# Designing a minibinder against a Micrococcales Nudix hydrolase domain

The target is a Nudix hydrolase domain-containing protein from Micrococcales. Its binding site consists largely of loops bearing aromatic and charged side chains, bordered by strands and helices.

Target sequence: MLNATLPRKRLIAQGLVRDDQGRVLLCELTYKTDWDLPGGVVDPHESPRQTIQREVREELGVDLRVGDLLTVNWLPPYRQWDDALLLVHDLGTHPDLAERASLQRSELRAVHWVRPEDVDQHVAPYVARHLRSVLADGPGELEDGLPV

The starting minibinder, 93 residues long: GRQAGPQSLDVVADDGSEYEAVVSPDKIVYIYDENDDIIAEIDLTAFDLKRLSAKDDRLIVKATKGDTSVVFVYDFVAGTVTEYDAADYELNN

Computed backbone of the complex, before any changes:
């Protein structure tokens, strides 16, 4: 009874993969022009770390160790979407991942190594803000991609 | 899955008018004009969205229902939504 009536927020978990040059791995999606980090919605009874592991296996065909939490980012309501909490975990450095990945073609067109200074060209503004924050300042708490 | 937030597309029509198509959590594509007013809806509740794109003053929504592929087209000039079988769409466009 109480669980069904408690307020809820969508929880999203994503992973940051880098190569040897400090580029970040971004997924080019089949259903929109913006790219994004690998990951997805945290399912019921699943931890954010378990979500990242599952989504990375589904999307990229690999098992990666899920490292430290890098950001918690509150996403405000937008259009018909309610607010959410977005968690980004470090997945470490894997320079060969783009070559060895087995892509889930129903959702991913390609994956790309993107230089930090180029991320703004490919991602939504709030994604660009939190990536800049993580890459320049390290772990943090964000609202709409901005430091609190 | 993978998609956890708004699937959207910004559209600039040939006359410079700006629109945004946003897929709701309930699988409705809402089309917003420059005033943030909803001017059209495409109901995808019976479908799986595959692609959202724009061309020639049209919003093009590719979707599937089981083994069947369909294309929904919103025409920004006429203000109409048309559903095509995917094969028919390719023949007529």
């Amino acid at each position: 009874m109480l669980n069904a009536t408690l307020p809820r927020k969508r929880l999203i978990a994503q992973g940051l993969v880098r190569d040897d040059q400090g580029r970040v791995l971004l997924c080019e999606l089949t259903y929109k022009t913006d790219w994004d980090l690998p990951g997805g919605v945290v399912d019921p009874h699943e931890s954010p770390r378990q979500t990242i592991q599952r989504e990375v296996r589904e999307e990229l065909g690999v098992d990666l160790r899920v490292g430290d939490l890098l950001t918690v980012n509150w996403l405000p309501p937008y259009r018909q979407w309610d607010d959410a909490l977005l968690l980004v975990h470090d997945l470490g450095t894997h320079p060969d991942l783009a070559e060895r990945a087995s892509l889930q073609r129903s959702e991913l067109r390609a994956v790309h190594w993107v230089r930090p200074e180029d991320v703004d060209q490919h991602v939504a503004p709030y994604v660009a803000r939190h990536l800049r924050s993580v890459l320049a300042d390290g772990p943090g708490e964000l609202e709409d991609g901005l430091p609190v | 899955g993978r998609q956890a937030g708004p699937q959207s597309l910004d559209v600039v029509a040939d006359d410079g008018s700006e629109y945004e198509a946003v897929v709701s959590p309930d699988k409705i594509v809402y089309i917003y004009d420059e005033n943030d007013d909803i001017i059209a809806e495409i109901d995808l509740t019976a479908f799986d969205l595959k692609r959202l794109s724009a061309k020639d003053d049209r919003l093009i929504v590719k979707a599937t229902k089981g083994d069947t592929s369909v294309v929904f087209v919103y025409d920004f000039v006429a203000g109409t939504v048309t559903e095509y079988d995917a094969a028919d769409y390719e023949l007529n466009n």

All structures and binding outcomes here are predicted by computation; none is measured. Mutations are always in the binder, and the residues they contact are the target's. Each design is made from, and compared with, the best design so far, initially the starting one.

1. A4S, P6R, V23L and P25Q alter residues that contact target R10 and I12 (A4), K32 and W81 (P6), W81 (V23), and Q80 and W81 (P25). The set is predicted to destabilize the complex greatly. No reliable binding arrangement emerges; losing both prolines may loosen the loops against W81.

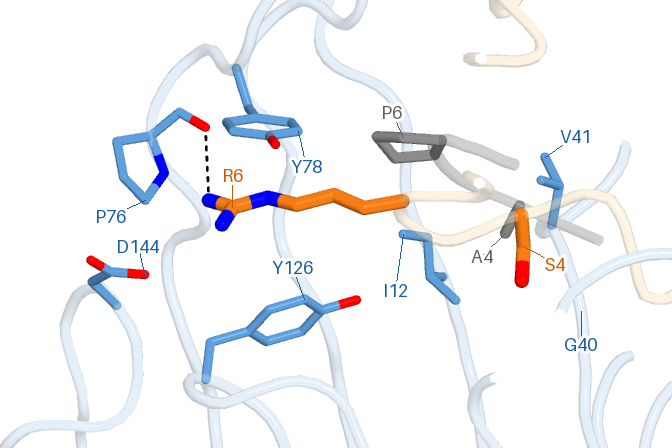
P6R and A4S near target I12, V41 and Y78, with old side chains gray, new ones orange and target residues blue. These views use one predicted model apiece and draw its polar contacts as dashes; the discussion ignores those that don't recur across predictions.

2. R2P, Q3P, G5L and Q7M remodel the N-terminal loop, where both glutamines pack against target Y31 and R2 and G5 make only glancing contacts. This design is predicted to bind worse. L5 reaches I12 and Y126, and M7 lies against Y31 and K32, but the new prolines contribute little and may constrain the loop unfavorably.

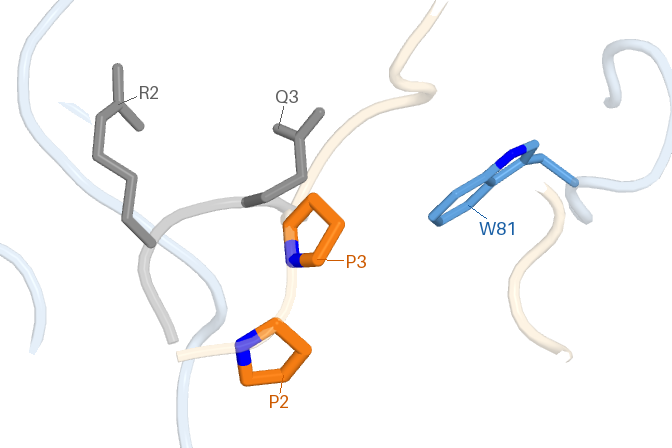
R2P and Q3P with target W81.

3. R2M and Q7I come with E20K and Y32Q. Binder E20 hydrogen-bonds to target Y78 and forms a salt bridge with R79, while Y32 contacts R79 and Q80. The combination is expected to hurt badly, and its placement is uncertain. Putting lysine beside R79 plausibly turns attraction into repulsion.

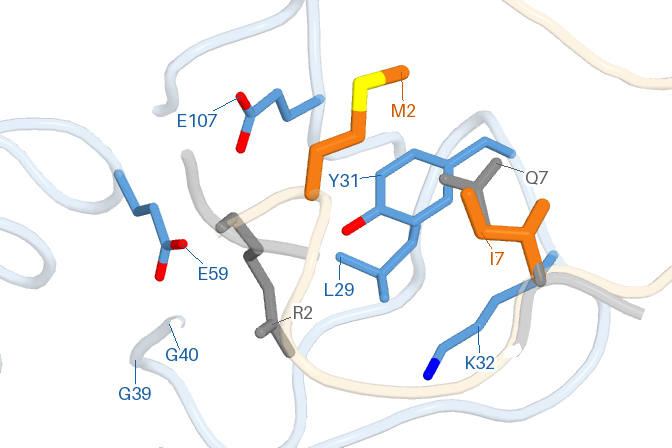
R2M and Q7I near target Y31, K32 and E107.

4. R2Y, P6L, E20D and Y32F include changes to the residues facing target W81, Y78 and Q80. The result is far inferior by the score, with no dependable model of the complex. Even conservative swaps could matter: aspartate shortens the acid's reach, and phenylalanine lacks tyrosine's hydrogen-bonding hydroxyl.

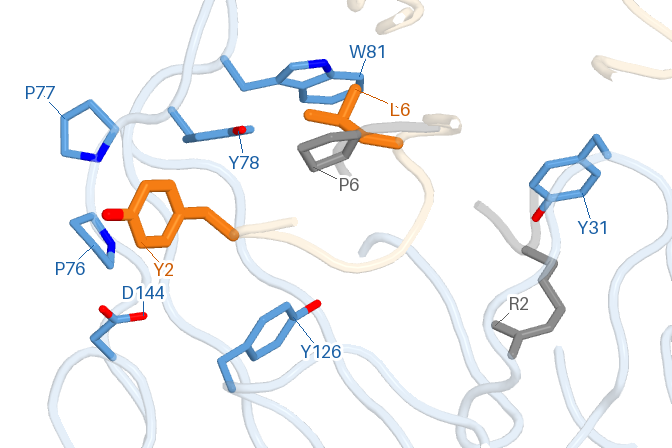
R2Y and P6L near target Y31, Y78 and W81.

5. G1T, A4S, Q7E and Y30W replace residues that graze target E55 or rest on I12, Y31 and Q80, respectively. Predicted binding is much worse. The binder has no convincing position, so the cause is unclear, though tryptophan may be too bulky beside Q80.

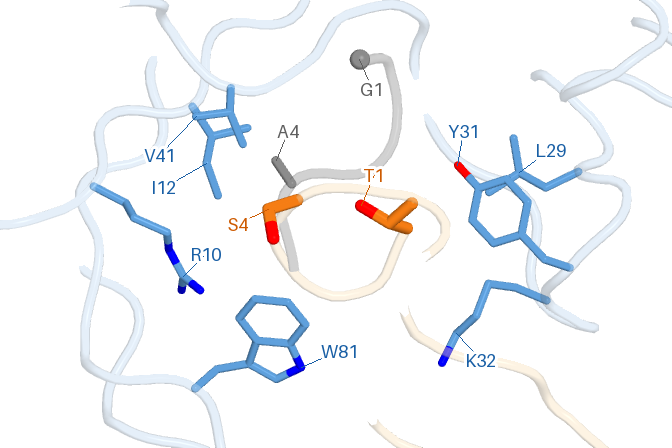
A4S and G1T near target R10, I12 and V41.

6. L9M and K50R change marginal contacts around target T30, Y31 and T33, while P25V changes the ring lying against Q80 and W81. Together they are predicted to destabilize the complex severely. The docking is unresolved, but P25, which had the firmest contact, is the natural suspect.

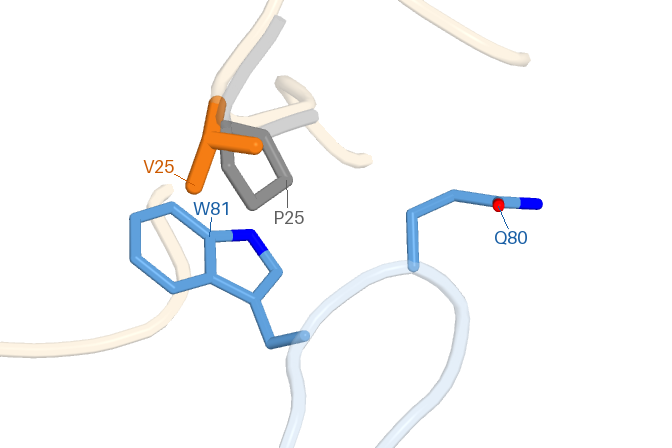
P25V with target Q80 and W81.

7. A4H, P6L and Y30L replace side chains packed against target I12, W81 and Q80. These mutations are expected to hurt greatly. No trustworthy arrangement is found, perhaps because leucine reproduces neither proline's rigidity nor tyrosine's flat, polar ring.

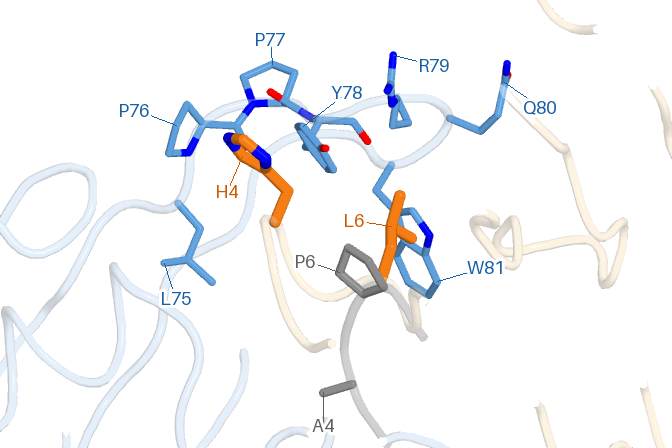
A4H and P6L near target Y78, Q80 and W81.

8. S8M, K50Y and R51M act on binder strands. S8 brushes target K32, K50 brushes T30 and Y31, and R51 sits near the similarly charged R109. The design is predicted to bind better and becomes the best design so far, carrying all three mutations forward. M8 packs against Y78 and M51 against K32, while Y50 grazes Y31. Added packing and relief of charge repulsion probably contribute, although no mutation is tested alone.

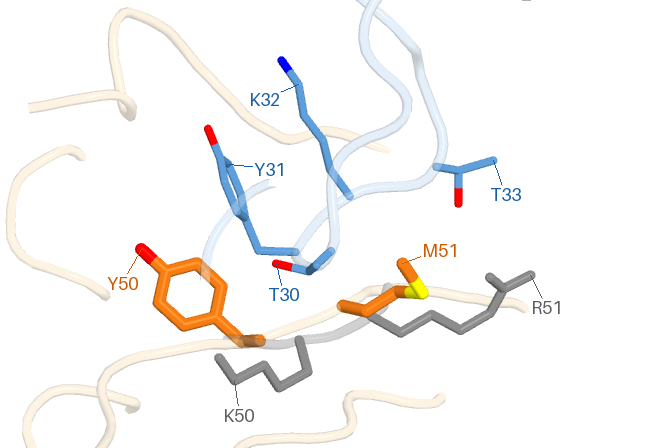
R51M and K50Y with target T30, Y31, K32 and T33.

9. A4T and E20D revisit the contacts with target R10 and I12 and with Y78 and R79; Y50L and L52S alter light contacts with Y31 and T33. The outcome is inferior by the score. T4 adds packing against G40 and V41, but S52 loses touch. D20 keeps the hydrogen bond and salt bridge without packing on Y78, suggesting that glutamate's length matters.

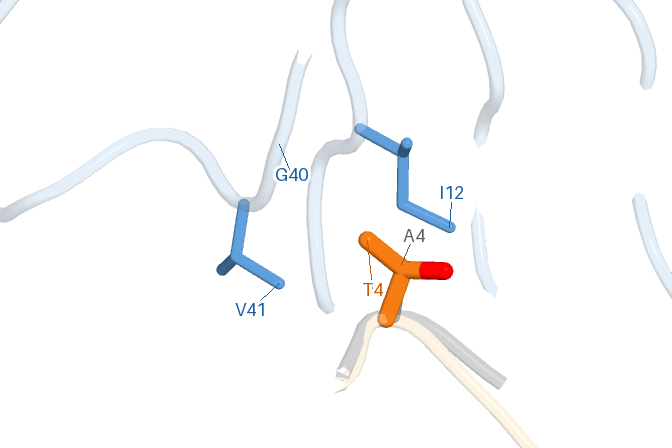
A4T with target I12, G40 and V41.

10. R2N, A4G and E20K remove an arginine skimming target E55 and E107, a methyl group against I12, and the acid paired with R79. A large drop in predicted binding follows. The binder cannot be placed reliably, and charge reversal beside R79 is again a likely contributor.

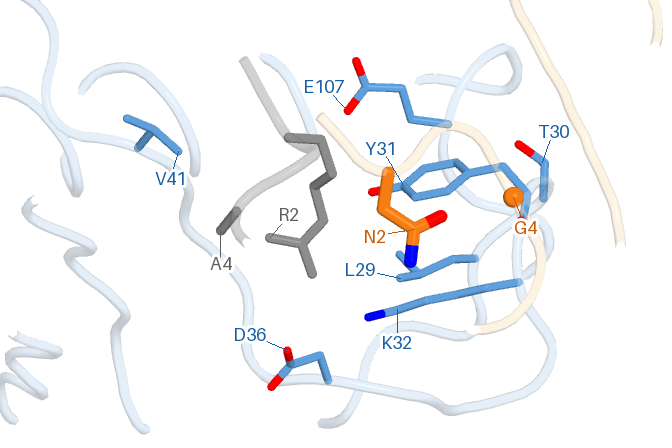
R2N and A4G near target Y31, V41 and E107.

11. E20S, V22A, P25V and M51A alter contacts along target Y78 to W81 and at K32. This set is expected to hurt considerably. No well-defined complex results; the smaller side chains presumably give up both packing and the salt bridge.

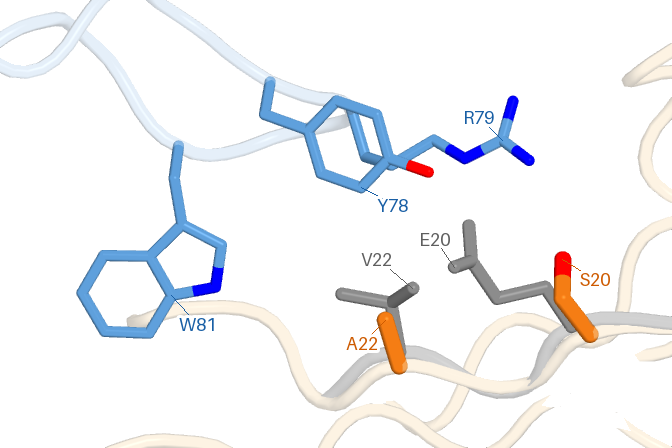
E20S and V22A with target Y78, R79 and W81.

12. R2L, G5E and E20F change two lightly engaged loop residues, with G5 near target R10 and W81, and the partner of R79. The design is predicted to bind far worse, and its orientation is uncertain. Phenylalanine might pack against Y78, but cannot replace glutamate's charge.

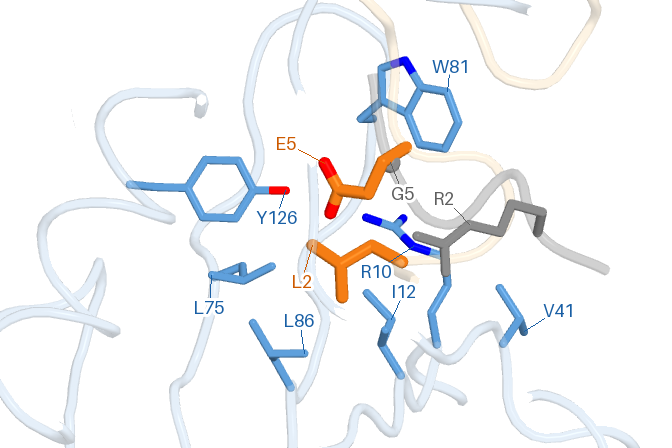
R2L and G5E near target R10, I12 and W81.

13. G1Q, G5S, P6Q and Y30W replace two barely engaged glycines and the rings against target W81 and Q80. The score rates this design far inferior. Without a credible model the reason is tentative, but it shares the loss of P6, or the bulky W30, with earlier poor designs.

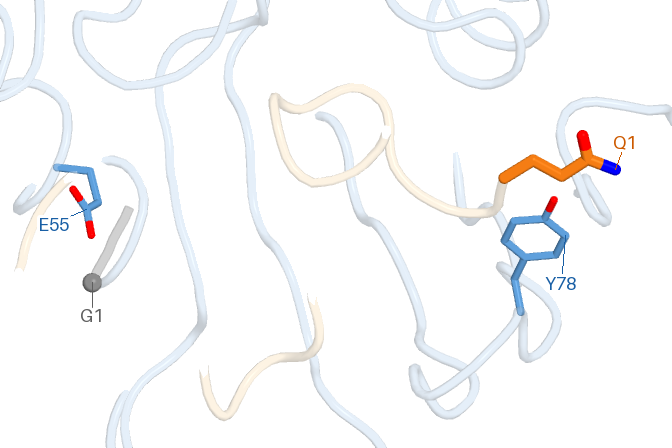
G1Q with target E55 and Y78.

14. A4K, E20D and V23I affect residues contacting target R10 and I12, Y78 and R79, and W81. They are predicted to destabilize the complex sharply. K4 gains a hydrogen bond to the G39 backbone, and I23 keeps its backbone bond to W81. D20 again loses packing on Y78, but the contacts hardly explain so large a decline.

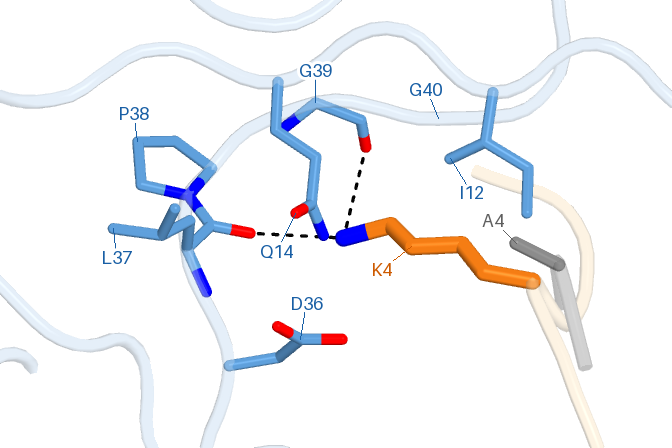
A4K near target I12, G39 and G40.

15. Y30Q, Y32I and I38E change residues gathered around target Q80, with Y32 also resting on R79. The change is expected to hurt. Q30 and I32 keep their packing, but position 32 loses its hydrogen bond to Q80 and E38 makes no lasting contact. That missing bond may explain part of the loss.

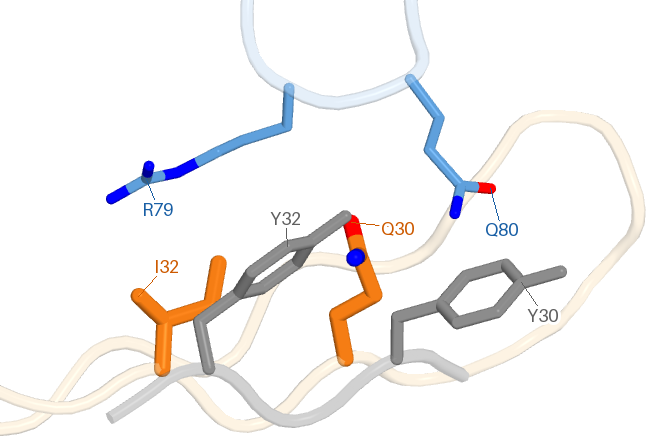
Y32I and Y30Q with target R79 and Q80.

16. G1A and L49M alter faint contacts with target E55 and with Y31 and S106. They accompany Q7I, where glutamine now hydrogen-bonds to the Y31 backbone, and P25L, beside Q80 and W81. Binding is predicted to be far worse. A1 gains backbone bonds to V41 and E55, but I7 loses its hydrogen bond and L25 no longer packs on Q80. Those losses may outweigh the gains.

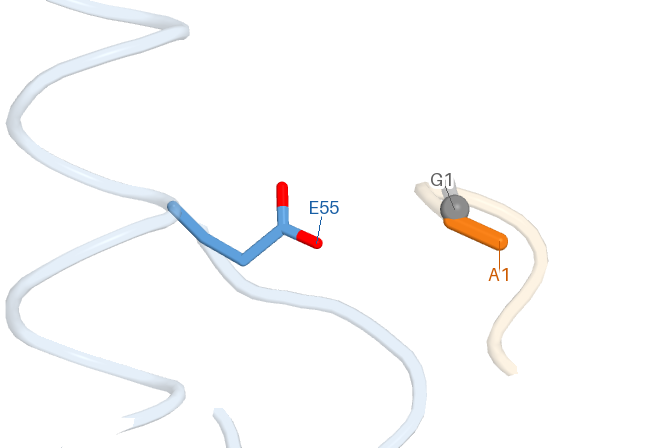
G1A with target E55.

17. Q7G, L9I, S24G and Y30H replace the glutamine bonded to target Y31, a leucine without steady contact, and two residues against Q80. The set is predicted to stabilize the complex, and all four mutations enter the best design so far. H30 both packs against and hydrogen-bonds to Q80. The binder shifts: A4 leaves R10 and I12, Q3 engages E107, and M8 pairs backbones with Y31. The glycines may permit this rearrangement, though their role is not isolated.

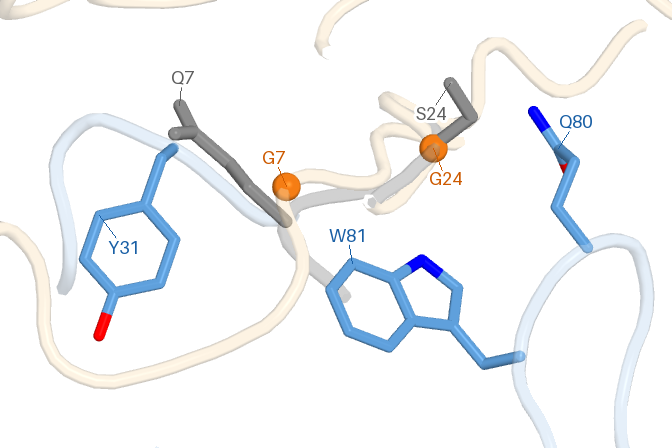
Q7G and S24G with target Y31, Q80 and W81.

18. R2N, Q3N, G5Y and Y50F probe the shifted interface. R2 now forms a salt bridge with target D43, Q3 hydrogen-bonds to S106 and E107, G5 grazes Y31, and Y50 packs against it. This design is predicted to bind much worse. Y5 reaches Y78, W81 and Y126, but the binder moves again, losing the salt bridge, the contact at position 50 and backbone bonds to Y31 and T33. The new packing apparently cannot compensate.

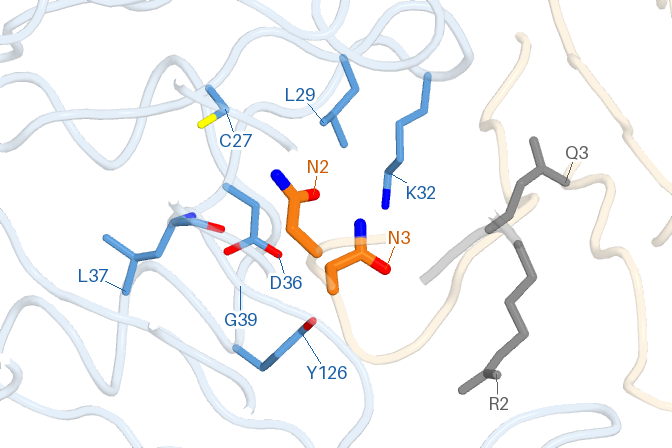
Q3N and R2N near target K32, D36 and G39.

The best design overall is design 17, which carries Q7G, S8M, L9I, S24G, Y30H, K50Y and R51M. It is predicted to bind far better than the starting design, with a confidently modelled interface.

Final sequence: GRQAGPGMIDVVADDGSEYEAVVGPDKIVHIYDENDDIIAEIDLTAFDLYMLSAKDDRLIVKATKGDTSVVFVYDFVAGTVTEYDAADYELNN

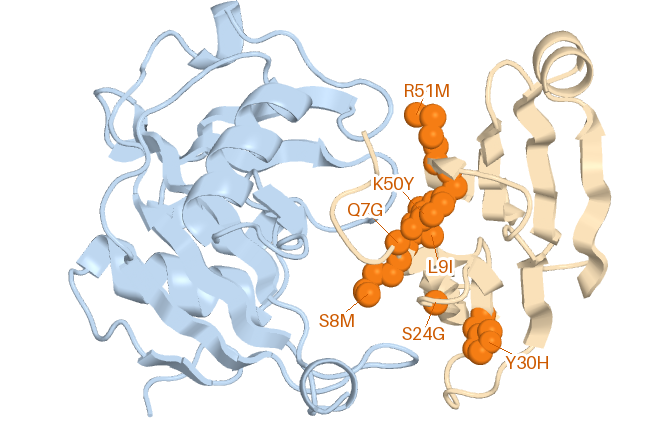
The final complex, with the target pale blue, the binder pale orange and side chains that differ from the start as orange spheres.

The predictions favor a binder that holds two target loops. Along target Y78 to W81, they favor glutamate at binder position 20, long enough to pack on Y78 while pairing with R79, supported by binder D36. They also favor prolines at 6 and 25 against W81, methionine at 8 against Y78, and hydrogen-bonding rings, H30 and Y32, beside Q80.

Along target T30 to T33, they favor backbone hydrogen bonds from binder positions 8, 10 and 52, with uncharged packing from Y50 and M51. Binder R2 and Q3 add polar contacts with target D43, S106 and E107.

The predictions argue against shortening E20 or removing its charge, replacing either proline, putting tryptophan at 30, or adding N-terminal bulk at the expense of existing hydrogen bonds. Because every design changes several residues, these preferences remain inferences from combinations.